Client: The target is ribosomal protein bL25 from Haemophilus influenzae: MAFKFNAEVRTAQGKGASRRLRHNGQIPAIVYGGSEEPVSIILNHDELNNAQAHESFYSEVITLVIGGKEVAVKVQAMQRHPFKPKLVHIDFKRA

The starting minibinder is: SLERVFEEVKREVARLLREAGFTKYAEKKAEEVLGFMNDYVLDGGDVVERGLVESPVRKLDAYQDRPMSEGLKRRLRRPLSRFFREVVRLLRSQ

Co-folded model of the target and the binder:
Amino acid sequence: MAFKFNAEVRTAQGKGASRRLRHNGQIPAIVYGGSEEPVSIILNHDELNNAQAHESFYSEVITLVIGGKEVAVKVQAMQRHPFKPKLVHIDFKRA
Amino acid sequence: SLERVFEEVKREVARLLREAGFTKYAEKKAEEVLGFMNDYVLDGGDVVERGLVESPVRKLDAYQDRPMSEGLKRRLRRPLSRFFREVVRLLRSQ
Repeated sequence: MAFKFNAEVRTAQGKGASRRLRHNGQIPAIVYGGSEEPVSIILNHDELNNAQAHESFYSEVITLVIGGKEVAVKVQAMQRHPFKPKLVHIDFKRA
Repeated sequence: SLERVFEEVKREVARLLREAGFTKYAEKKAEEVLGFMNDYVLDGGDVVERGLVESPVRKLDAYQDRPMSEGLKRRLRRPLSRFFREVVRLLRSQ
């Protein structure tokens, strides 16, 4: 299964920004690895939640579209809510 | 204010990383871990806090090109714990 997600660059941190993410059904993530600067991004929660139910999500290369540019990554870590079927944060490592 | 504590802790974390030789994007990595901690608190406070038993130190370690020493990990816990307690305190005061 080919995984491809549109992502937005995250420009705001802090309490108000975090509340807006939750309200908007969004999930924060980071892209790191390689020689480039880490980039904070925002993804659609339900889209990612549905995709992560496939085991291949954790083994295959994922395409992130960030600012119109495709970035190849793999899932490095997933942080989940302890009591709800909800994702909290994702680490992506550049492939 | 939370913004002031965020900046203070970010700078302290970045300083500890640099002193230990983890200089690449130290401030950005510190910012990301604090943002993660802040994001997590909004999901219901008490329950999410218990679910964050796994240390933000482990997350910060994963950002590096090589493992952080246990000494560095111990030093990082203090400023990160300070930040976490301040976020929870401020959220609950609203």

Where do they meet?

Consultant: Mainly where binder helices 2 and 3 cover the target's strands, around Ile30, Tyr32, Gln79 and Val88, and reach a target helix carrying Ser18 and Arg22. All structures and binding changes here are computed, not measured. Each design is compared with the template, the best one so far.

Client: What happens to binding when the binder carries Asn38Asp/Leu42Asp?

Consultant: It is predicted to deteriorate. Binder Asn38 hydrogen-bonds to the backbone of target Gly14, and Leu42 rests against target Ser18. The variant cannot be placed reliably, so the aspartates' contacts are unknown.

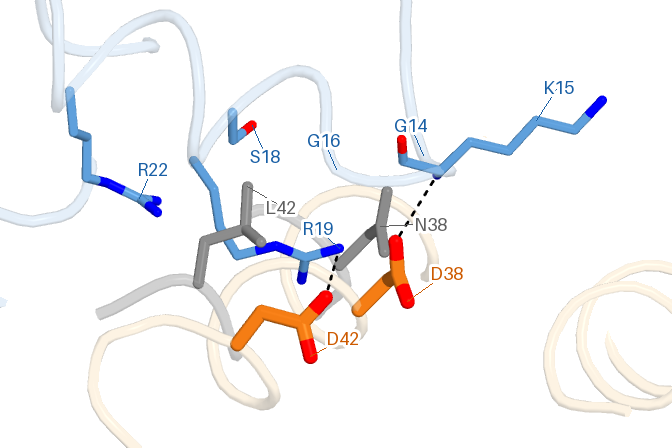
Asn38Asp/Leu42Asp near target Gly14 and Ser18, with old side chains gray, new ones orange and target residues blue. Each close-up shows one of several predicted models, with close polar atoms joined by dashes; only those that persist from model to model count as bonds in the text.

Client: Would Lys59Ser/Tyr63Ile bind more weakly than the template, or more strongly?

Consultant: Much more weakly, the prediction says. On helix 3, Lys59 forms a salt bridge with target Asp91 and hydrogen bonds with Gln79 and His89, while binder Tyr63 covers target Ile30 and Tyr32. No dependable structure emerges, but serine is presumably too short for lysine's links.

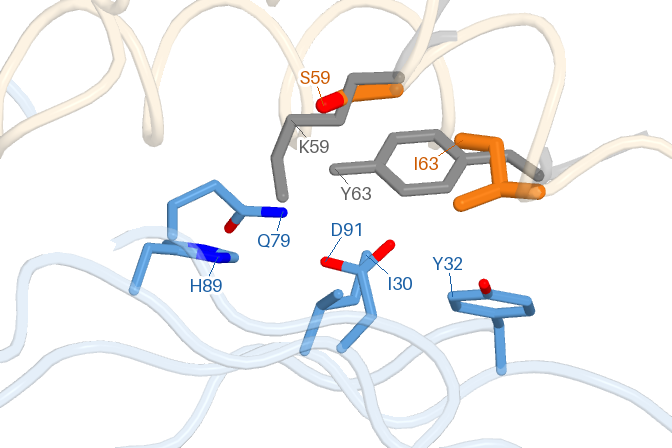
Lys59Ser/Tyr63Ile overlaid on the template's pose, near target Ile30, Tyr32 and Asp91.

Client: Is the interaction likely to be reinforced by Asp39Ala/Leu42Thr?

Consultant: No, it is predicted to be undermined. Binder Asp39 pairs with target Arg10 and hydrogen-bonds to Ser18. Alanine can do neither, though the variant's placement is uncertain and losing Leu42 may contribute.

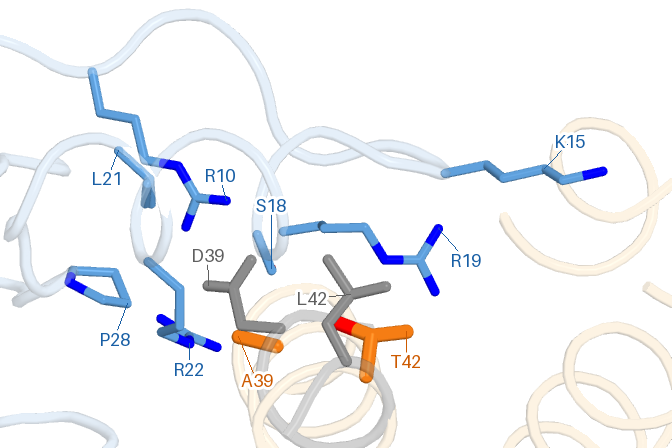
Asp39Ala/Leu42Thr beside target Arg10, Ser18 and Pro28.

Client: What is the expected affinity change for Phe6Tyr/Lys24His?

Consultant: A large decrease. Phe6 on helix 1 and Lys24 in a binder loop only graze target Gln13 and Gly34, respectively. The variant has no reliable pose, and those contacts don't explain the loss.

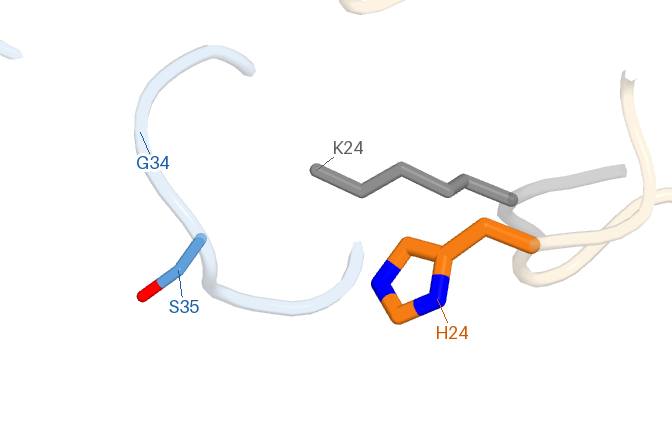
Lys24His near target Gly34 and Ser35.

Client: How does binding respond to Lys24Ser/Tyr40Asp?

Consultant: It is predicted to deteriorate sharply. Binder Tyr40 lies against target Val88, a nonpolar surface that plausibly suits aspartate poorly. The new arrangement is unresolved, and the peripheral Lys24 swap may matter too.

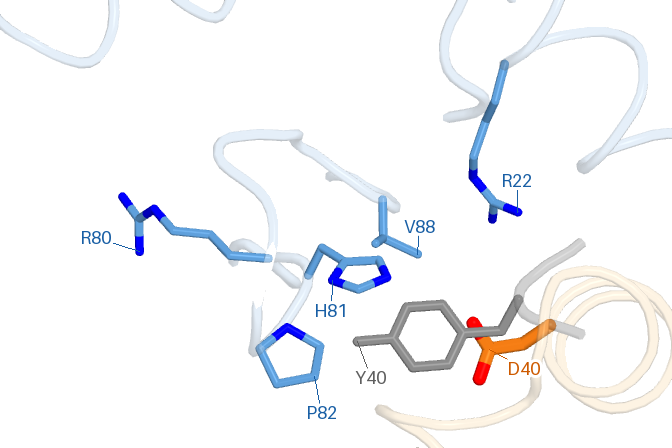
Tyr40Asp near target His81 and Val88.

Client: Would Leu42Glu/Tyr63Phe be weaker or stronger than the template?

Consultant: Weaker, as modelled, so the starting design remains the template. Glu42 keeps leucine's contacts and adds a hydrogen bond to the backbone of target Gly16, while Phe63 still covers target Ile30 and Tyr32. The contacts leave this decline unexplained.

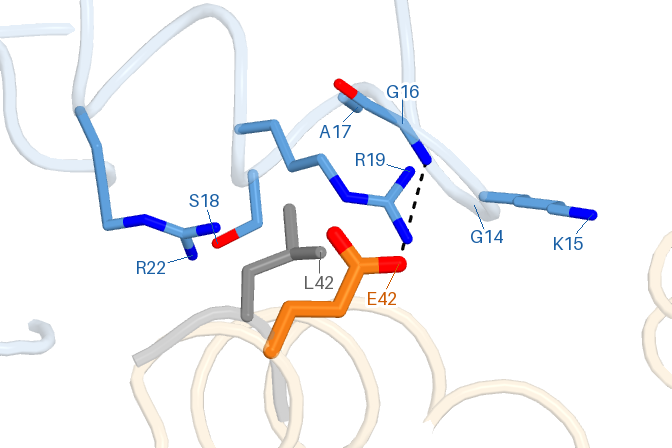
Leu42Glu beside target Gly16, Ser18 and Arg22.

Client: Is Asp43Val likely to reinforce the interaction?

Consultant: Yes, a gain is predicted, and this becomes the template. The helix 2 position gives up a salt bridge with target Lys86 to touch Val88, and binder Arg50 now meets target Phe83. Nonpolar contact apparently outweighs that charge pair.

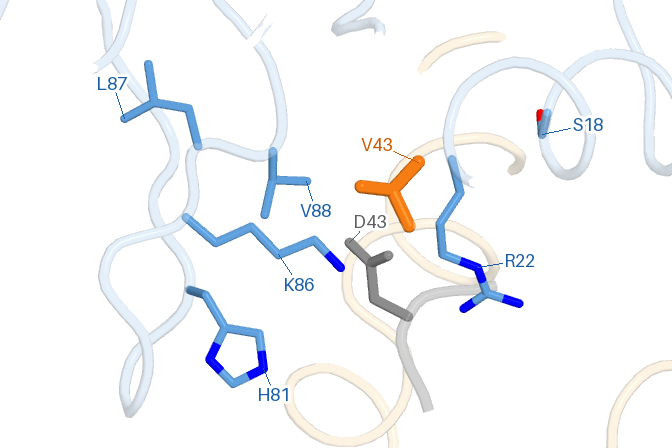
Asp43Val near target Lys86 and Val88.

Client: What affinity change is expected for Ser55Glu/Tyr63Met?

Consultant: An increase, and both swaps carry forward. Ser55 has no steady partner, whereas the longer Glu55 hydrogen-bonds to target Gln79. Met63 leaves target Ile30 but keeps Tyr32, which binder Ala62 now also touches. Some other contacts lapse, and neither swap can be credited alone.

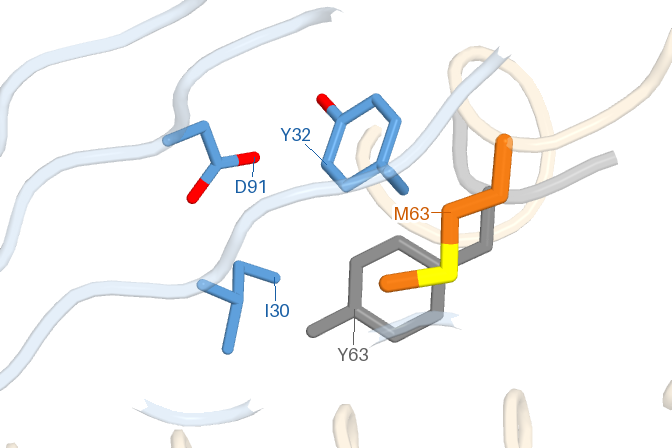
Tyr63Met beside target Ile30 and Tyr32.

Client: What happens to binding with Asp39Gln/Leu42His?

Consultant: A steep decline is predicted, with no trustworthy pose. Glutamine lacks the charge that pairs Asp39 with target Arg10, and histidine may fit less well than leucine against target Lys15 and Ser18.

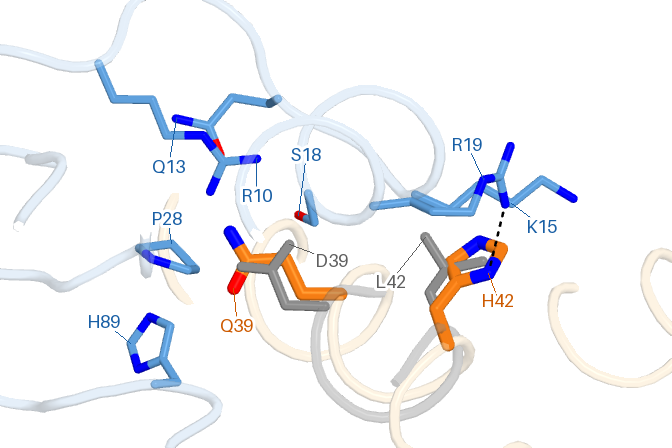
Asp39Gln/Leu42His near target Arg10, Lys15 and Ser18.

Client: Would Glu32Asn/Met63Gly bind more weakly or more strongly?

Consultant: Far more weakly, by the prediction. Asn32 still touches target Ile30 but loses glutamate's hydrogen bond to Ser40. Gly63 hardly reaches target Tyr32, and binder Ala62 loses it too. Both replacements seem too small.

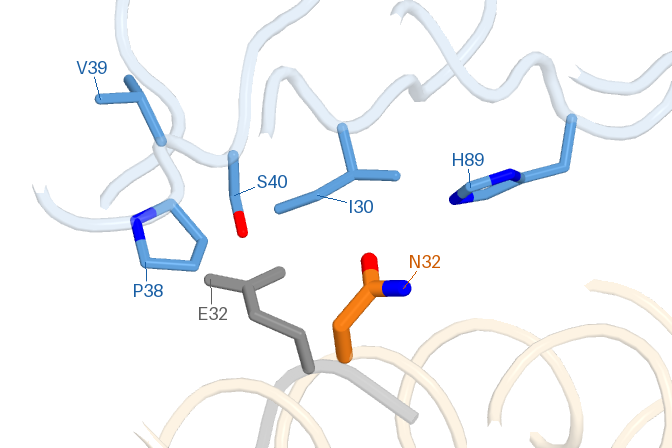
Glu32Asn beside target Ile30 and Ser40.

Client: Is the interaction likely to be reinforced by Tyr25Asn/Asp39His?

Consultant: No, it is expected to be badly undermined. Tyr25, in a binder loop, lies along target Glu36, Glu37 and Pro38. The variant's position is unclear, but removing both that ring and the charge facing target Arg10 is plausibly costly.

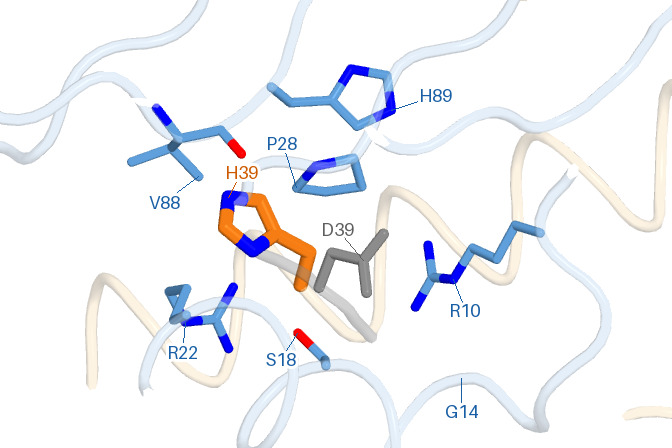
Asp39His overlaid on the template's pose, near target Arg10 and Ser18.

Client: What is the expected affinity change for Phe36Asn?

Consultant: A large decrease. Phe36 on helix 2 sits against target Gln79 and His89. Asparagine still touches His89 and hydrogen-bonds to Gln79, but binder Glu55 and Lys59 lose their own bonds to that glutamine. The ring probably supports this network as well as filling space.

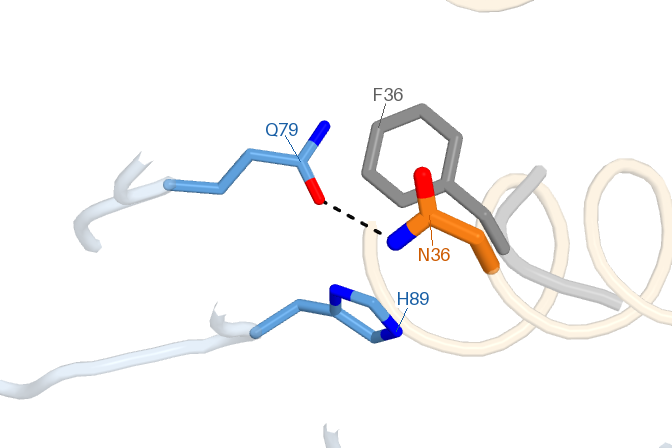
Phe36Asn beside target Gln79 and His89.

Client: What happens to binding with Lys28Ile/Lys59Phe?

Consultant: It is predicted to deteriorate greatly. Ile28 keeps target Glu37 but loses Pro38. Phe59 touches target Ile30, His89 and Asp91, without lysine's salt bridge or hydrogen bond. The binder shifts, and its Arg58 pairs with Asp91 instead, apparently not enough to compensate.

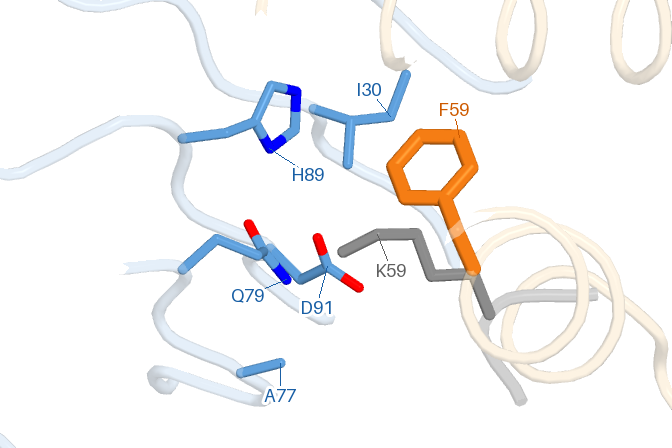
Lys59Phe near target Ile30, His89 and Asp91.

Client: Would Glu32Leu/Val43Glu be weaker or stronger than the template?

Consultant: Much stronger, as computed, making it the new template. Leu32 trades a hydrogen bond for broader contact across target Ile30, Pro38, Val39 and Ser40. Glu43 retains target Val88 and forms salt bridges with Arg22 and Lys86, its length seemingly allowing both packing and charge pairing. Either swap could drive the gain.

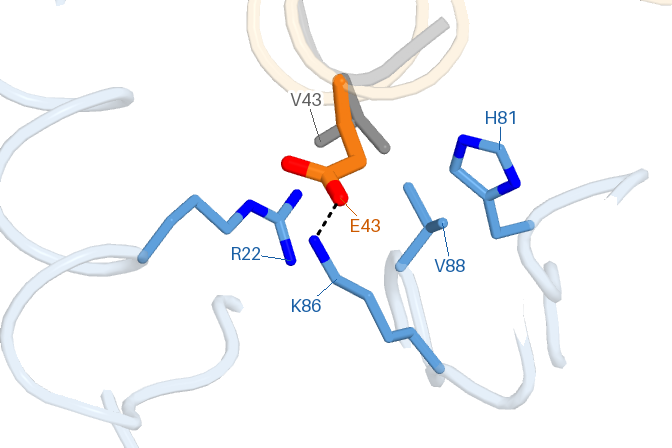
Val43Glu among target Arg22, Lys86 and Val88.

Client: Is Gly44Val/Pro56Ala likely to reinforce the interaction?

Consultant: Yes, that is the prediction, and both join the template. Gly44 only brushes target His81, whereas valine offers a nonpolar side chain to Pro82. Binder position 56 has no steady contact either way, though alanine may suit helix 3 better than proline.

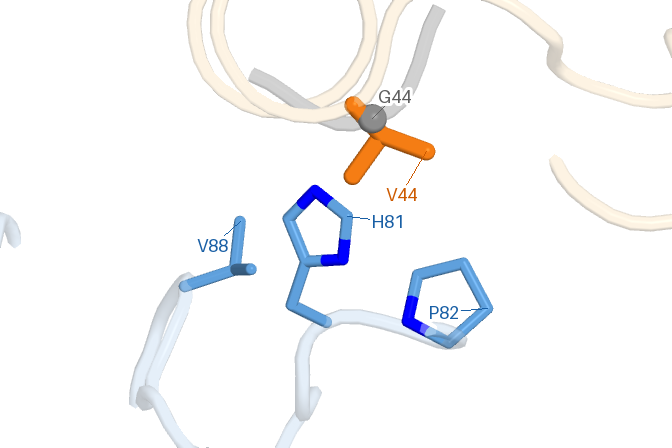
Gly44Val beside target His81 and Pro82.

Client: What affinity change is expected for Lys24Leu?

Consultant: None to speak of, so the template stands. Either side chain merely skims the target loop around Ser35.

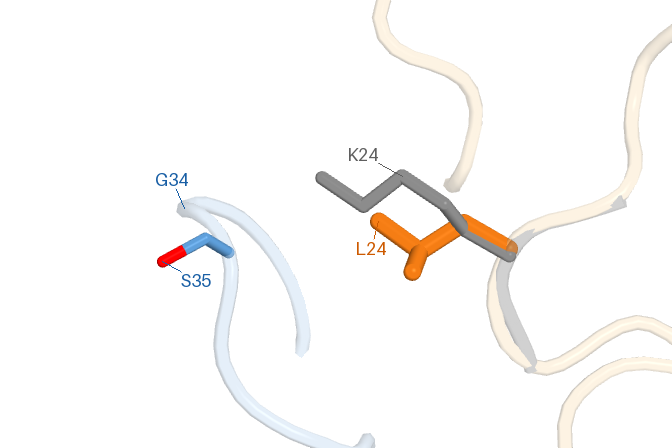
Lys24Leu near target Gly34 and Ser35.

Client: What happens to binding with Glu43Gln/Met63Ile?

Consultant: It is predicted to stay level, and neither swap is kept. Gln43 loses the salt bridges but still touches target Val88 and hydrogen-bonds to its backbone, which may compensate. Ile63, like methionine, leans on target Tyr32.

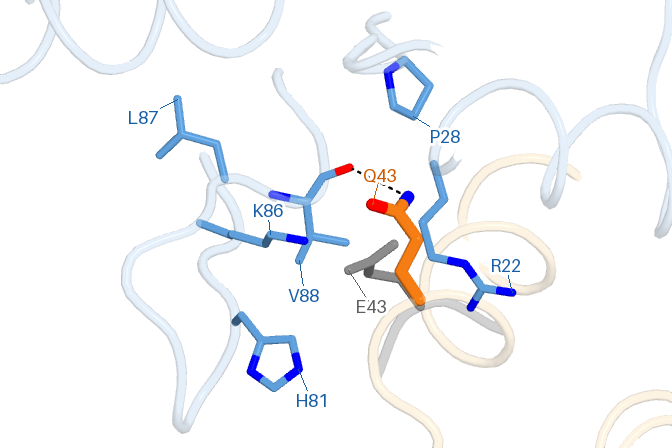
Glu43Gln near target Arg22, Lys86 and Val88.

Client: Which design ranks best overall?

Consultant: The one carrying Glu32Leu/Asp43Glu/Gly44Val/Ser55Glu/Pro56Ala/Tyr63Met, with a confidently modelled interface and predicted binding far better than the start's: SLERVFEEVKREVARLLREAGFTKYAEKKAELVLGFMNDYVLEVGDVVERGLVEEAVRKLDAMQDRPMSEGLKRRLRRPLSRFFREVVRLLRSQ

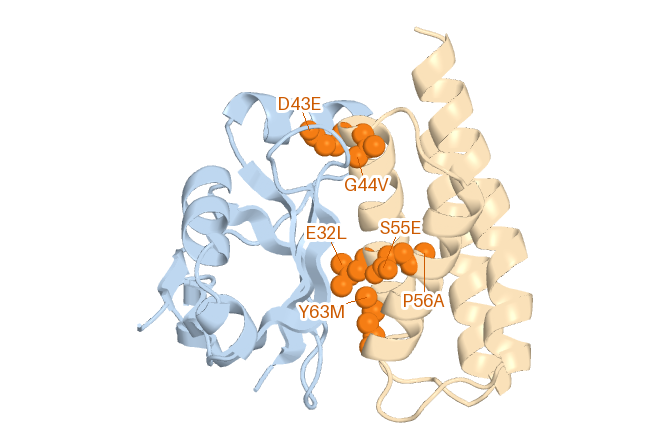
The whole complex, with the target pale blue, the binder pale orange and side chains that differ from the start as orange spheres.

Client: So what does this target want from a binder?

Consultant: Along helix 2, the predictions favor Phe36 against target Gln79 and His89, and a side chain at 43 that reaches target Val88, as valine, glutamate and glutamine do. Single swaps support both points.

Paired swaps suggest the rest: nonpolar Leu32 over target Ile30 and Pro38, Val44 against target Pro82, and methionine or isoleucine at 63 beside target Tyr32. The favored polar links are binder Asp39 to target Arg10, binder Lys59 to target Asp91, and binder Glu55 to target Gln79.

The predictions argue against removing the charges at binder positions 39 and 59, putting polar residues in place of Leu42, or trading the rings at 25, 36 and 40 for small polar side chains.